User: The target is a DUF4334 domain-containing protein from Pseudomonadota.

Target sequence: MNTKEKFEQLKSTQGLNDEVLLDFFDSLSPVTIDGALGRWQGGDFKTGHWGNDALTGMKWYGKWYRSKLDAVPLVCYDEQGRLFSNKIMKGEASLWEVAFRGKVSTTMIYDGVPIYDHLRKVDDNTLFGIMDGKSFEGQLPDIIDNGKYYFFYLERVDGFPVEFV

Starting minibinder: SLAARRARAIAFLTEARELGVDDEDVLQFLYSILRGRGIEVQPEIDADGRRRVRLRYRQDGRDIELIVRLQ

Expert: All structures here are modelled, and the binding effects are predicted from them rather than measured.

User: Is the binder mutant Arg8→Ala + Leu19→Met an upgrade over the starting design?

Expert: No, it's a predicted downgrade, so the start remains the reference, the best design so far. Alanine cannot keep the salt bridge from Arg8, in binder helix 1, to target Asp145, while Leu19 only grazes target Leu140. The lost charge may matter more, but the mutant's placement is uncertain.

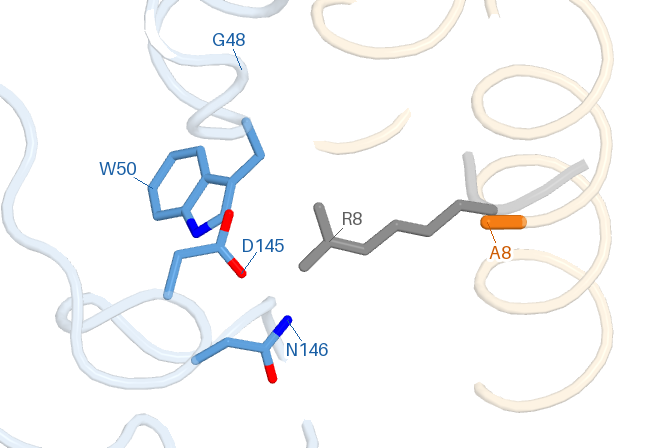
Arg8→Ala near target Trp50 and Asp145, with the old side chain gray, the new one orange and target residues blue. Each close-up shows one of several predicted models, with close polar atoms joined by dashes; only those that persist from model to model count as bonds in the text.

User: Does Phe12→Leu give the target a stronger partner?

Expert: No, a weaker one is predicted. Phe12, in helix 1, rests against target Pro141. Aromatic rings often stack well on proline, which leucine may not match, though its contacts are unresolved.

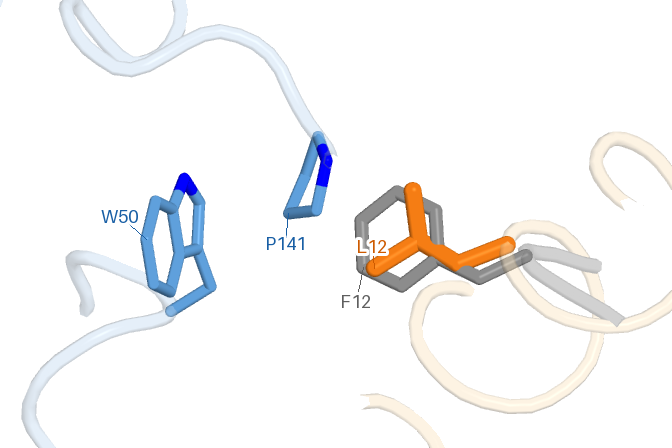
Phe12→Leu beside target Trp50 and Pro141.

User: In which direction does Asp23→Gln push binding?

Expert: Sharply downward, in the prediction. Asp23, in the loop between the binder's helices, forms a salt bridge with target Lys90. The mutant cannot be placed reliably, but glutamine is neutral, suggesting that the negative charge matters.

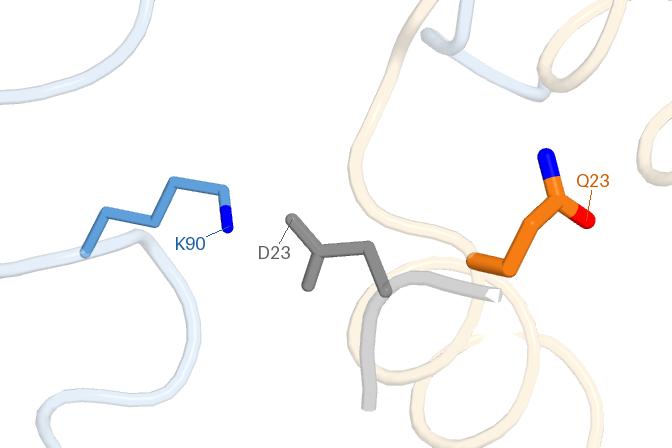
Asp23→Gln overlaid on the reference pose, near target Lys90.

User: Does Leu19→Met + Phe29→His hurt binding?

Expert: Yes, predicted binding suffers badly. Phe29, in helix 2, lies against target Trp50, Ala54, Met58, Ile88, Met89 and Pro141. Polar histidine probably suits that greasy patch poorly, but the mutant's position is unclear and Met19 may contribute.

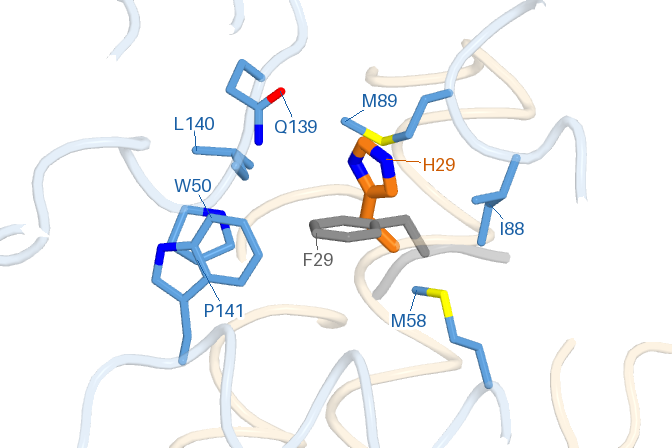
Phe29→His among target Trp50, Met58, Ile88 and Pro141.

User: Does Arg8→Tyr + Ser32→Gln + Ile33→His make it bind better?

Expert: No, it is expected to bind far worse. Tyrosine removes the charge facing target Asp145. In helix 2, Ser32 sits against target Gly57 and Ile33 against target Trp50 and Ala54, so glutamine may crowd and histidine may be too polar. No dependable structure confirms this.

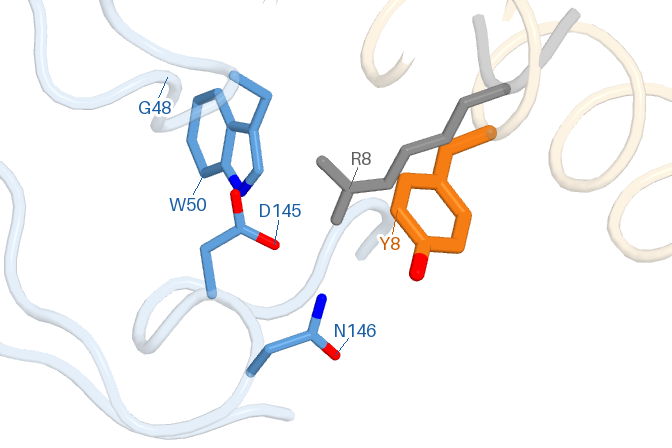
Arg8→Tyr overlaid on the reference pose, near target Trp50 and Asp145.

User: Could Val26→Asp + Ile33→Phe cost the binder some grip?

Expert: Yes, the modelled grip loosens. Val26, in helix 2, just brushes target Gly138. Aspartate could be costly to bury there, and phenylalanine could crowd target Trp50 and Ala54, though how this mutant sits is uncertain.

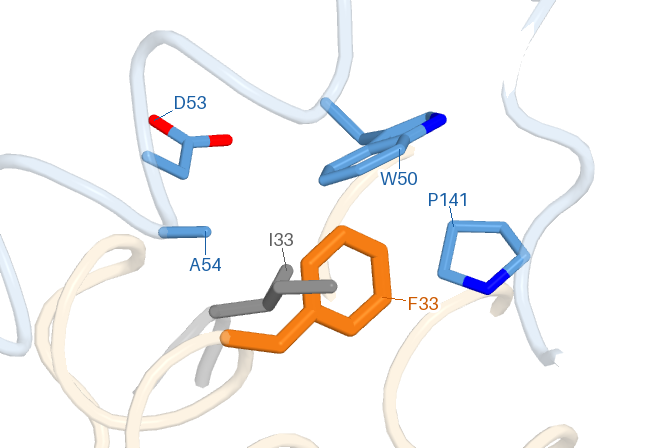
Ile33→Phe beside target Trp50, Ala54 and Pro141.

User: Is Phe12→Thr + Ala16→Ser + Asp25→Ser an upgrade?

Expert: No, it's a large predicted downgrade. The binder gives up its ring against target Pro141 and Asp25's salt bridge to target Lys90, while position 16 turns polar near target Leu140. The new contacts are unresolved, and any of the three could contribute.

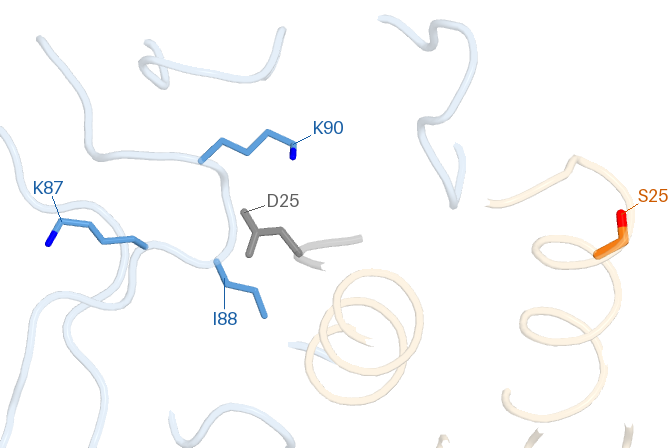
Asp25→Ser overlaid on the reference pose, near target Ile88 and Lys90.

User: Does Phe29→Val make a stronger partner for the target?

Expert: Yes, a stronger one is predicted, and it becomes the reference. Valine trades the ring's broad contacts for target Ile88 and Leu140, and binder Val26 now reaches Leu140 too. A compact nonpolar side chain may let helix 2 seat better, even while touching less itself.

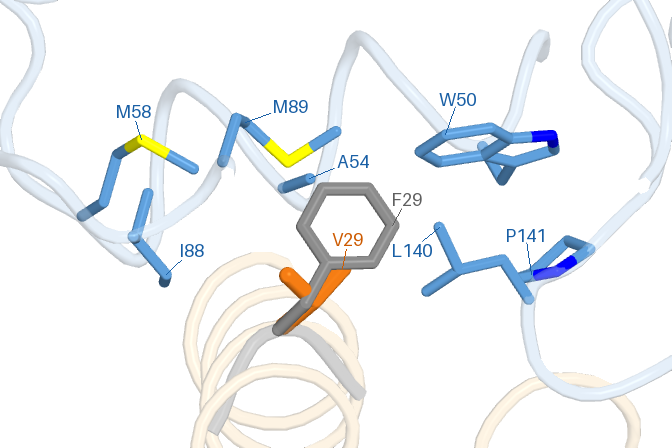
Phe29→Val among target Trp50, Met58, Ile88 and Leu140.

User: Which way does Glu15→Arg + Val26→Ile + Arg37→Val move binding?

Expert: Strongly upward, by prediction, so all three carry forward. Arg15, in helix 1, skims target Gly138, where glutamate had no lasting contact. Ile26 keeps valine's contacts with target Gln139 and Leu140, and Val37 still touches target Asp53 but loses the salt bridge. Isoleucine may fill its site better, but the contacts don't explain so large a gain.

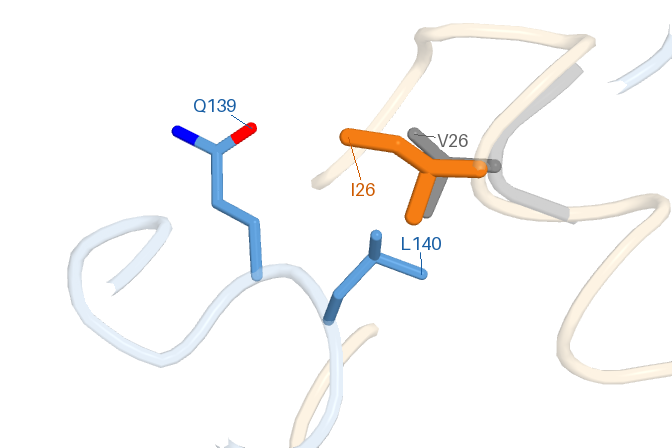
Val26→Ile beside target Gln139 and Leu140.

User: Does Phe12→Leu hurt binding in this reference?

Expert: Yes, computed binding falls again. Phe12 now touches both Trp50 and Pro141 on the target, whereas leucine keeps only Pro141. The ring's reach seems useful for spanning the pair.

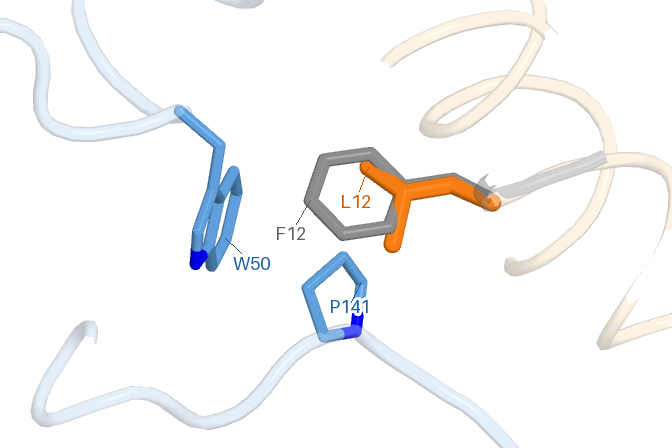
Phe12→Leu with target Trp50 and Pro141.

User: Does Arg17→Ala + Asp25→Glu make it bind better?

Expert: Yes, predicted binding goes up, making this the reference. Glu25, in helix 2, keeps the salt bridge to target Lys90 and adds contact with target Ile88, plausibly through its extra length. Binder Leu30 shifts from target Pro141 to Leu140, and binder Ile33 picks up Pro141. Position 17 has no lasting target contact either way, though alanine could help indirectly by stabilizing helix 1.

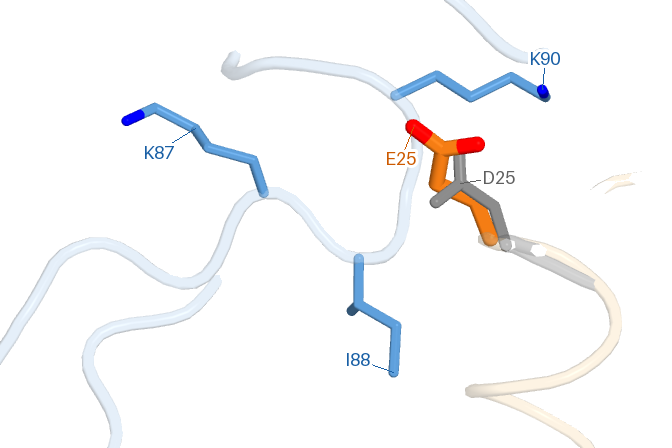
Asp25→Glu beside target Lys87, Ile88 and Lys90.

User: Could Arg8→Lys + Ser32→Leu + Gly36→Lys cost some grip?

Expert: Yes, the predicted grip loosens greatly. Lys8 still pairs with target Asp145 and adds a hydrogen bond to target Gly48's backbone. Leu32 keeps target Met58 but loses Ala54 and Gly57, while Lys36 presses on target Asp53 and Thr56, which glycine only skimmed. The contacts just gained by binder Glu25, Leu30 and Ile33 disappear, suggesting that added bulk displaces helix 2.

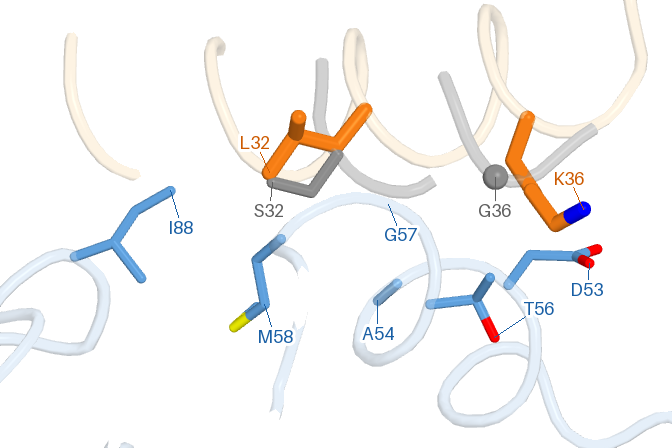
Ser32→Leu + Gly36→Lys near target Asp53, Ala54, Thr56, Gly57 and Met58.

User: Is Leu19→Phe + Glu25→Pro an upgrade over the reference?

Expert: No, it's a computed downgrade. Phe19 keeps target Gly138 but loses Gln139. Pro25 touches target Lys90 without a salt bridge and loses Ile88, and binder Ser32 leaves target Gly57. The missing charge and lost packing may both count.

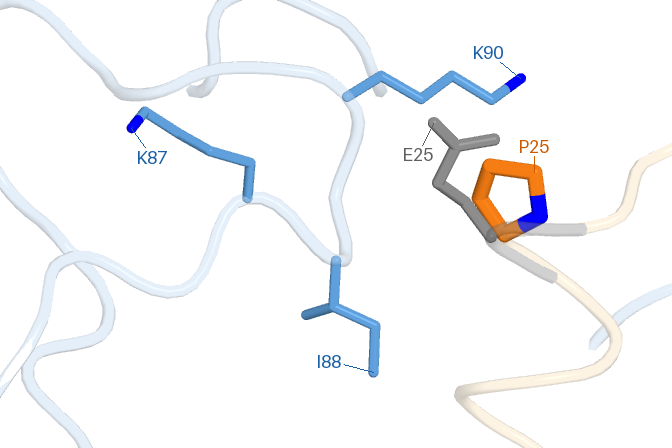
Glu25→Pro beside target Ile88 and Lys90.

User: Does Val21→Tyr + Gln28→Val give the target a stronger partner?

Expert: No, a weaker one is expected. In the binder's loop, position 21 moves from target Gln139 to Gly138, while position 28 in helix 2 stays on target Ile88. Binder Glu25 loses Ile88, and binder Ile26 and Val29 lose target Leu140, so the pair seems to unsettle neighboring packing.

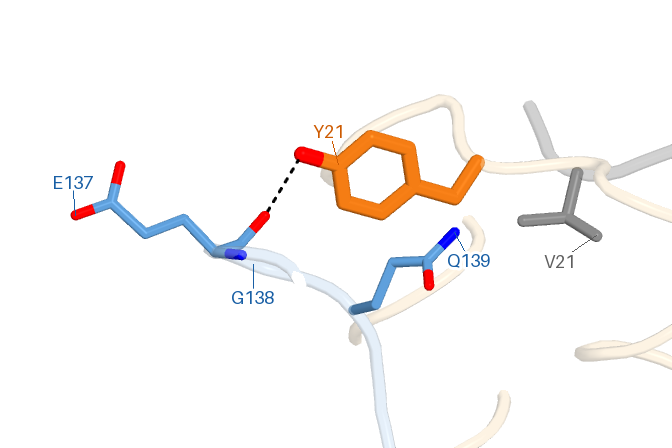
Val21→Tyr near target Glu137, Gly138 and Gln139.

User: In which direction does Arg15→Asp + Leu19→Arg + Ile26→Leu push binding?

Expert: Predicted binding stays about level, and the reference stands. Leu26 adds target Lys90 and Phe136 to Gln139 and Leu140. However, binder positions 19 and 21 lose Gln139, and Asp15 loses a faint touch on target Gly138. The gains and losses may cancel.

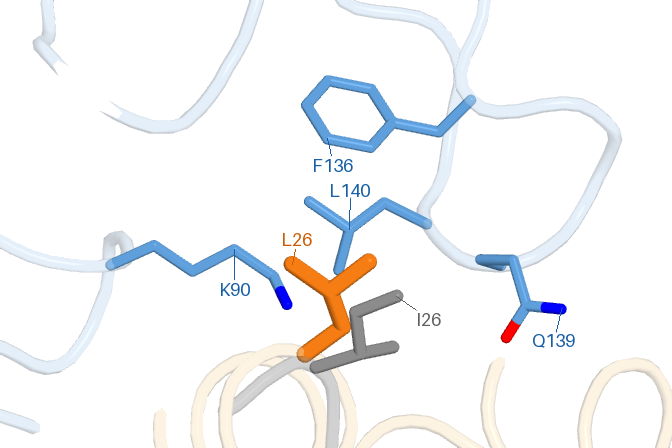
Ile26→Leu among target Lys90, Phe136, Gln139 and Leu140.

User: Does Arg15→His + Asp23→Trp + Val37→Asn hurt binding?

Expert: Yes, modelled binding drops steeply. His15 still grazes target Gly138, and Asn37 gains a hydrogen bond to target Asp53. Trp23 leans on target Lys90, but the salt bridges to that lysine from binder positions 23 and 25 both vanish. That is the likeliest cause, given the result for Asp23→Gln.

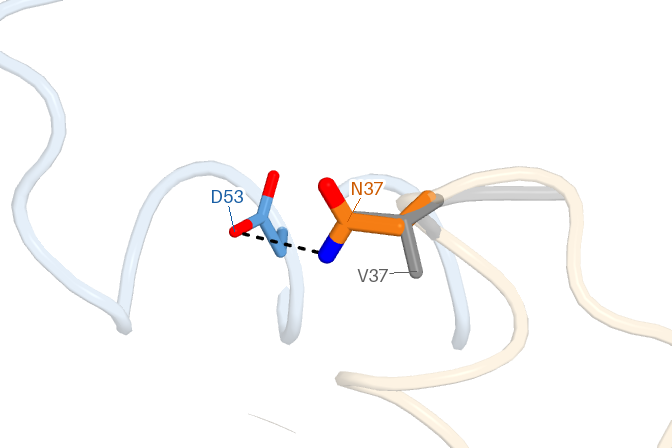
Val37→Asn beside target Asp53.

User: Does Glu25→Met + Ile26→Asn + Val29→Lys make it bind better?

Expert: No, it is predicted to bind worse. Met25 touches target Ile88, Met89, Lys90 and Val113 but forms no salt bridge. Asn26 hydrogen-bonds to target Leu140's backbone. Lys29 leaves target Ile88 and Leu140 for Trp50 and a hydrogen bond to Gln139. The new bonds apparently don't repay the lost charge pairing and nonpolar fit.

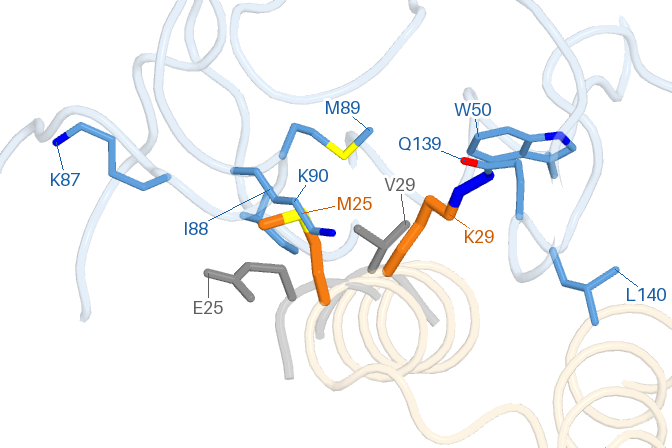
Glu25→Met + Val29→Lys among target Trp50, Ile88, Lys90 and Gln139.

User: Could Leu30→Phe cost the binder some grip?

Expert: No, the computed grip is much as before, so Leu30 stays. In helix 2, the ring keeps target Leu140 and adds Gln139 and Pro141, while binder Ile26 gains target Lys90. But binder Val21, Glu25 and Ile33 lose target Gln139, Ile88 and Pro141 respectively, so packing seems merely redistributed.

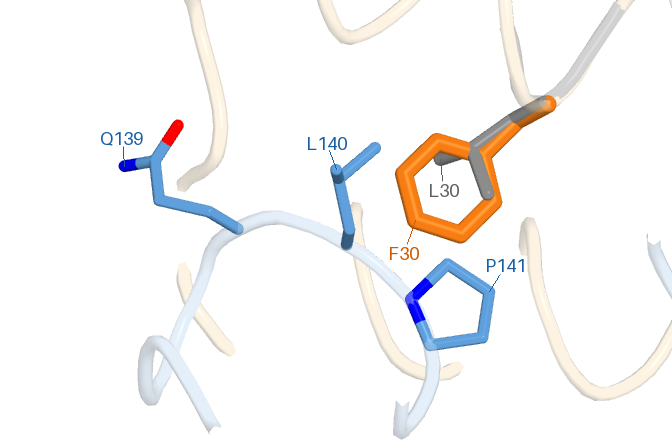
Leu30→Phe beside target Gln139, Leu140 and Pro141.

User: Which design is best overall?

Expert: The one carrying Glu15→Arg + Arg17→Ala + Asp25→Glu + Val26→Ile + Phe29→Val + Arg37→Val. It is predicted to bind far better than the start, with a confidently modelled interface.

Its sequence: SLAARRARAIAFLTRAAELGVDDEEILQVLYSILRGVGIEVQPEIDADGRRRVRLRYRQDGRDIELIVRLQ

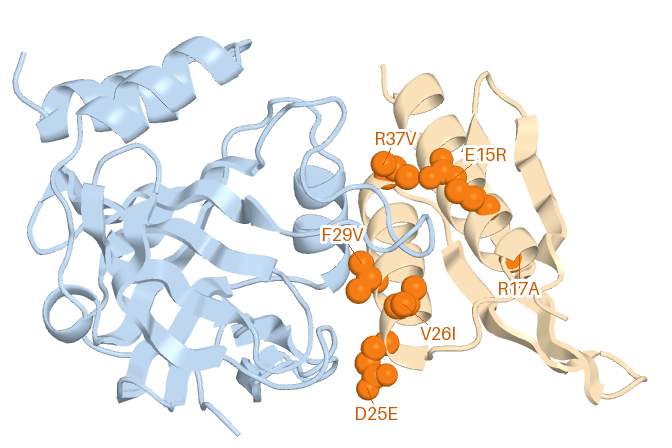
The final complex, with the target pale blue, the binder pale orange and side chains that differ from the start as orange spheres.

User: What does this target want from a binder?

Expert: The predictions favor acidic side chains at binder positions 23 and 25, both paired with target Lys90, with the clearest evidence for Asp23. They favor aromatic Phe12 against target Trp50 and Pro141, and compact, nonpolar Val29 against target Ile88 and Leu140. Binder Ile26, Leu30 and Ile33 complete that hydrophobic face, with room for a ring at 30.

Binder Arg5 and Arg8 pair with target Asp53 and Asp145 respectively, and small residues at 32 and 36 appear to suit the target helix around Gly57, though no mutant isolates these roles.

The predictions argue against neutralizing position 23 or removing the ring at 12. Less certainly, since the mutations come in combination, they disfavor losing the acid at 25, polar side chains at 26, 29 and 33, and bulk at 32 and 36.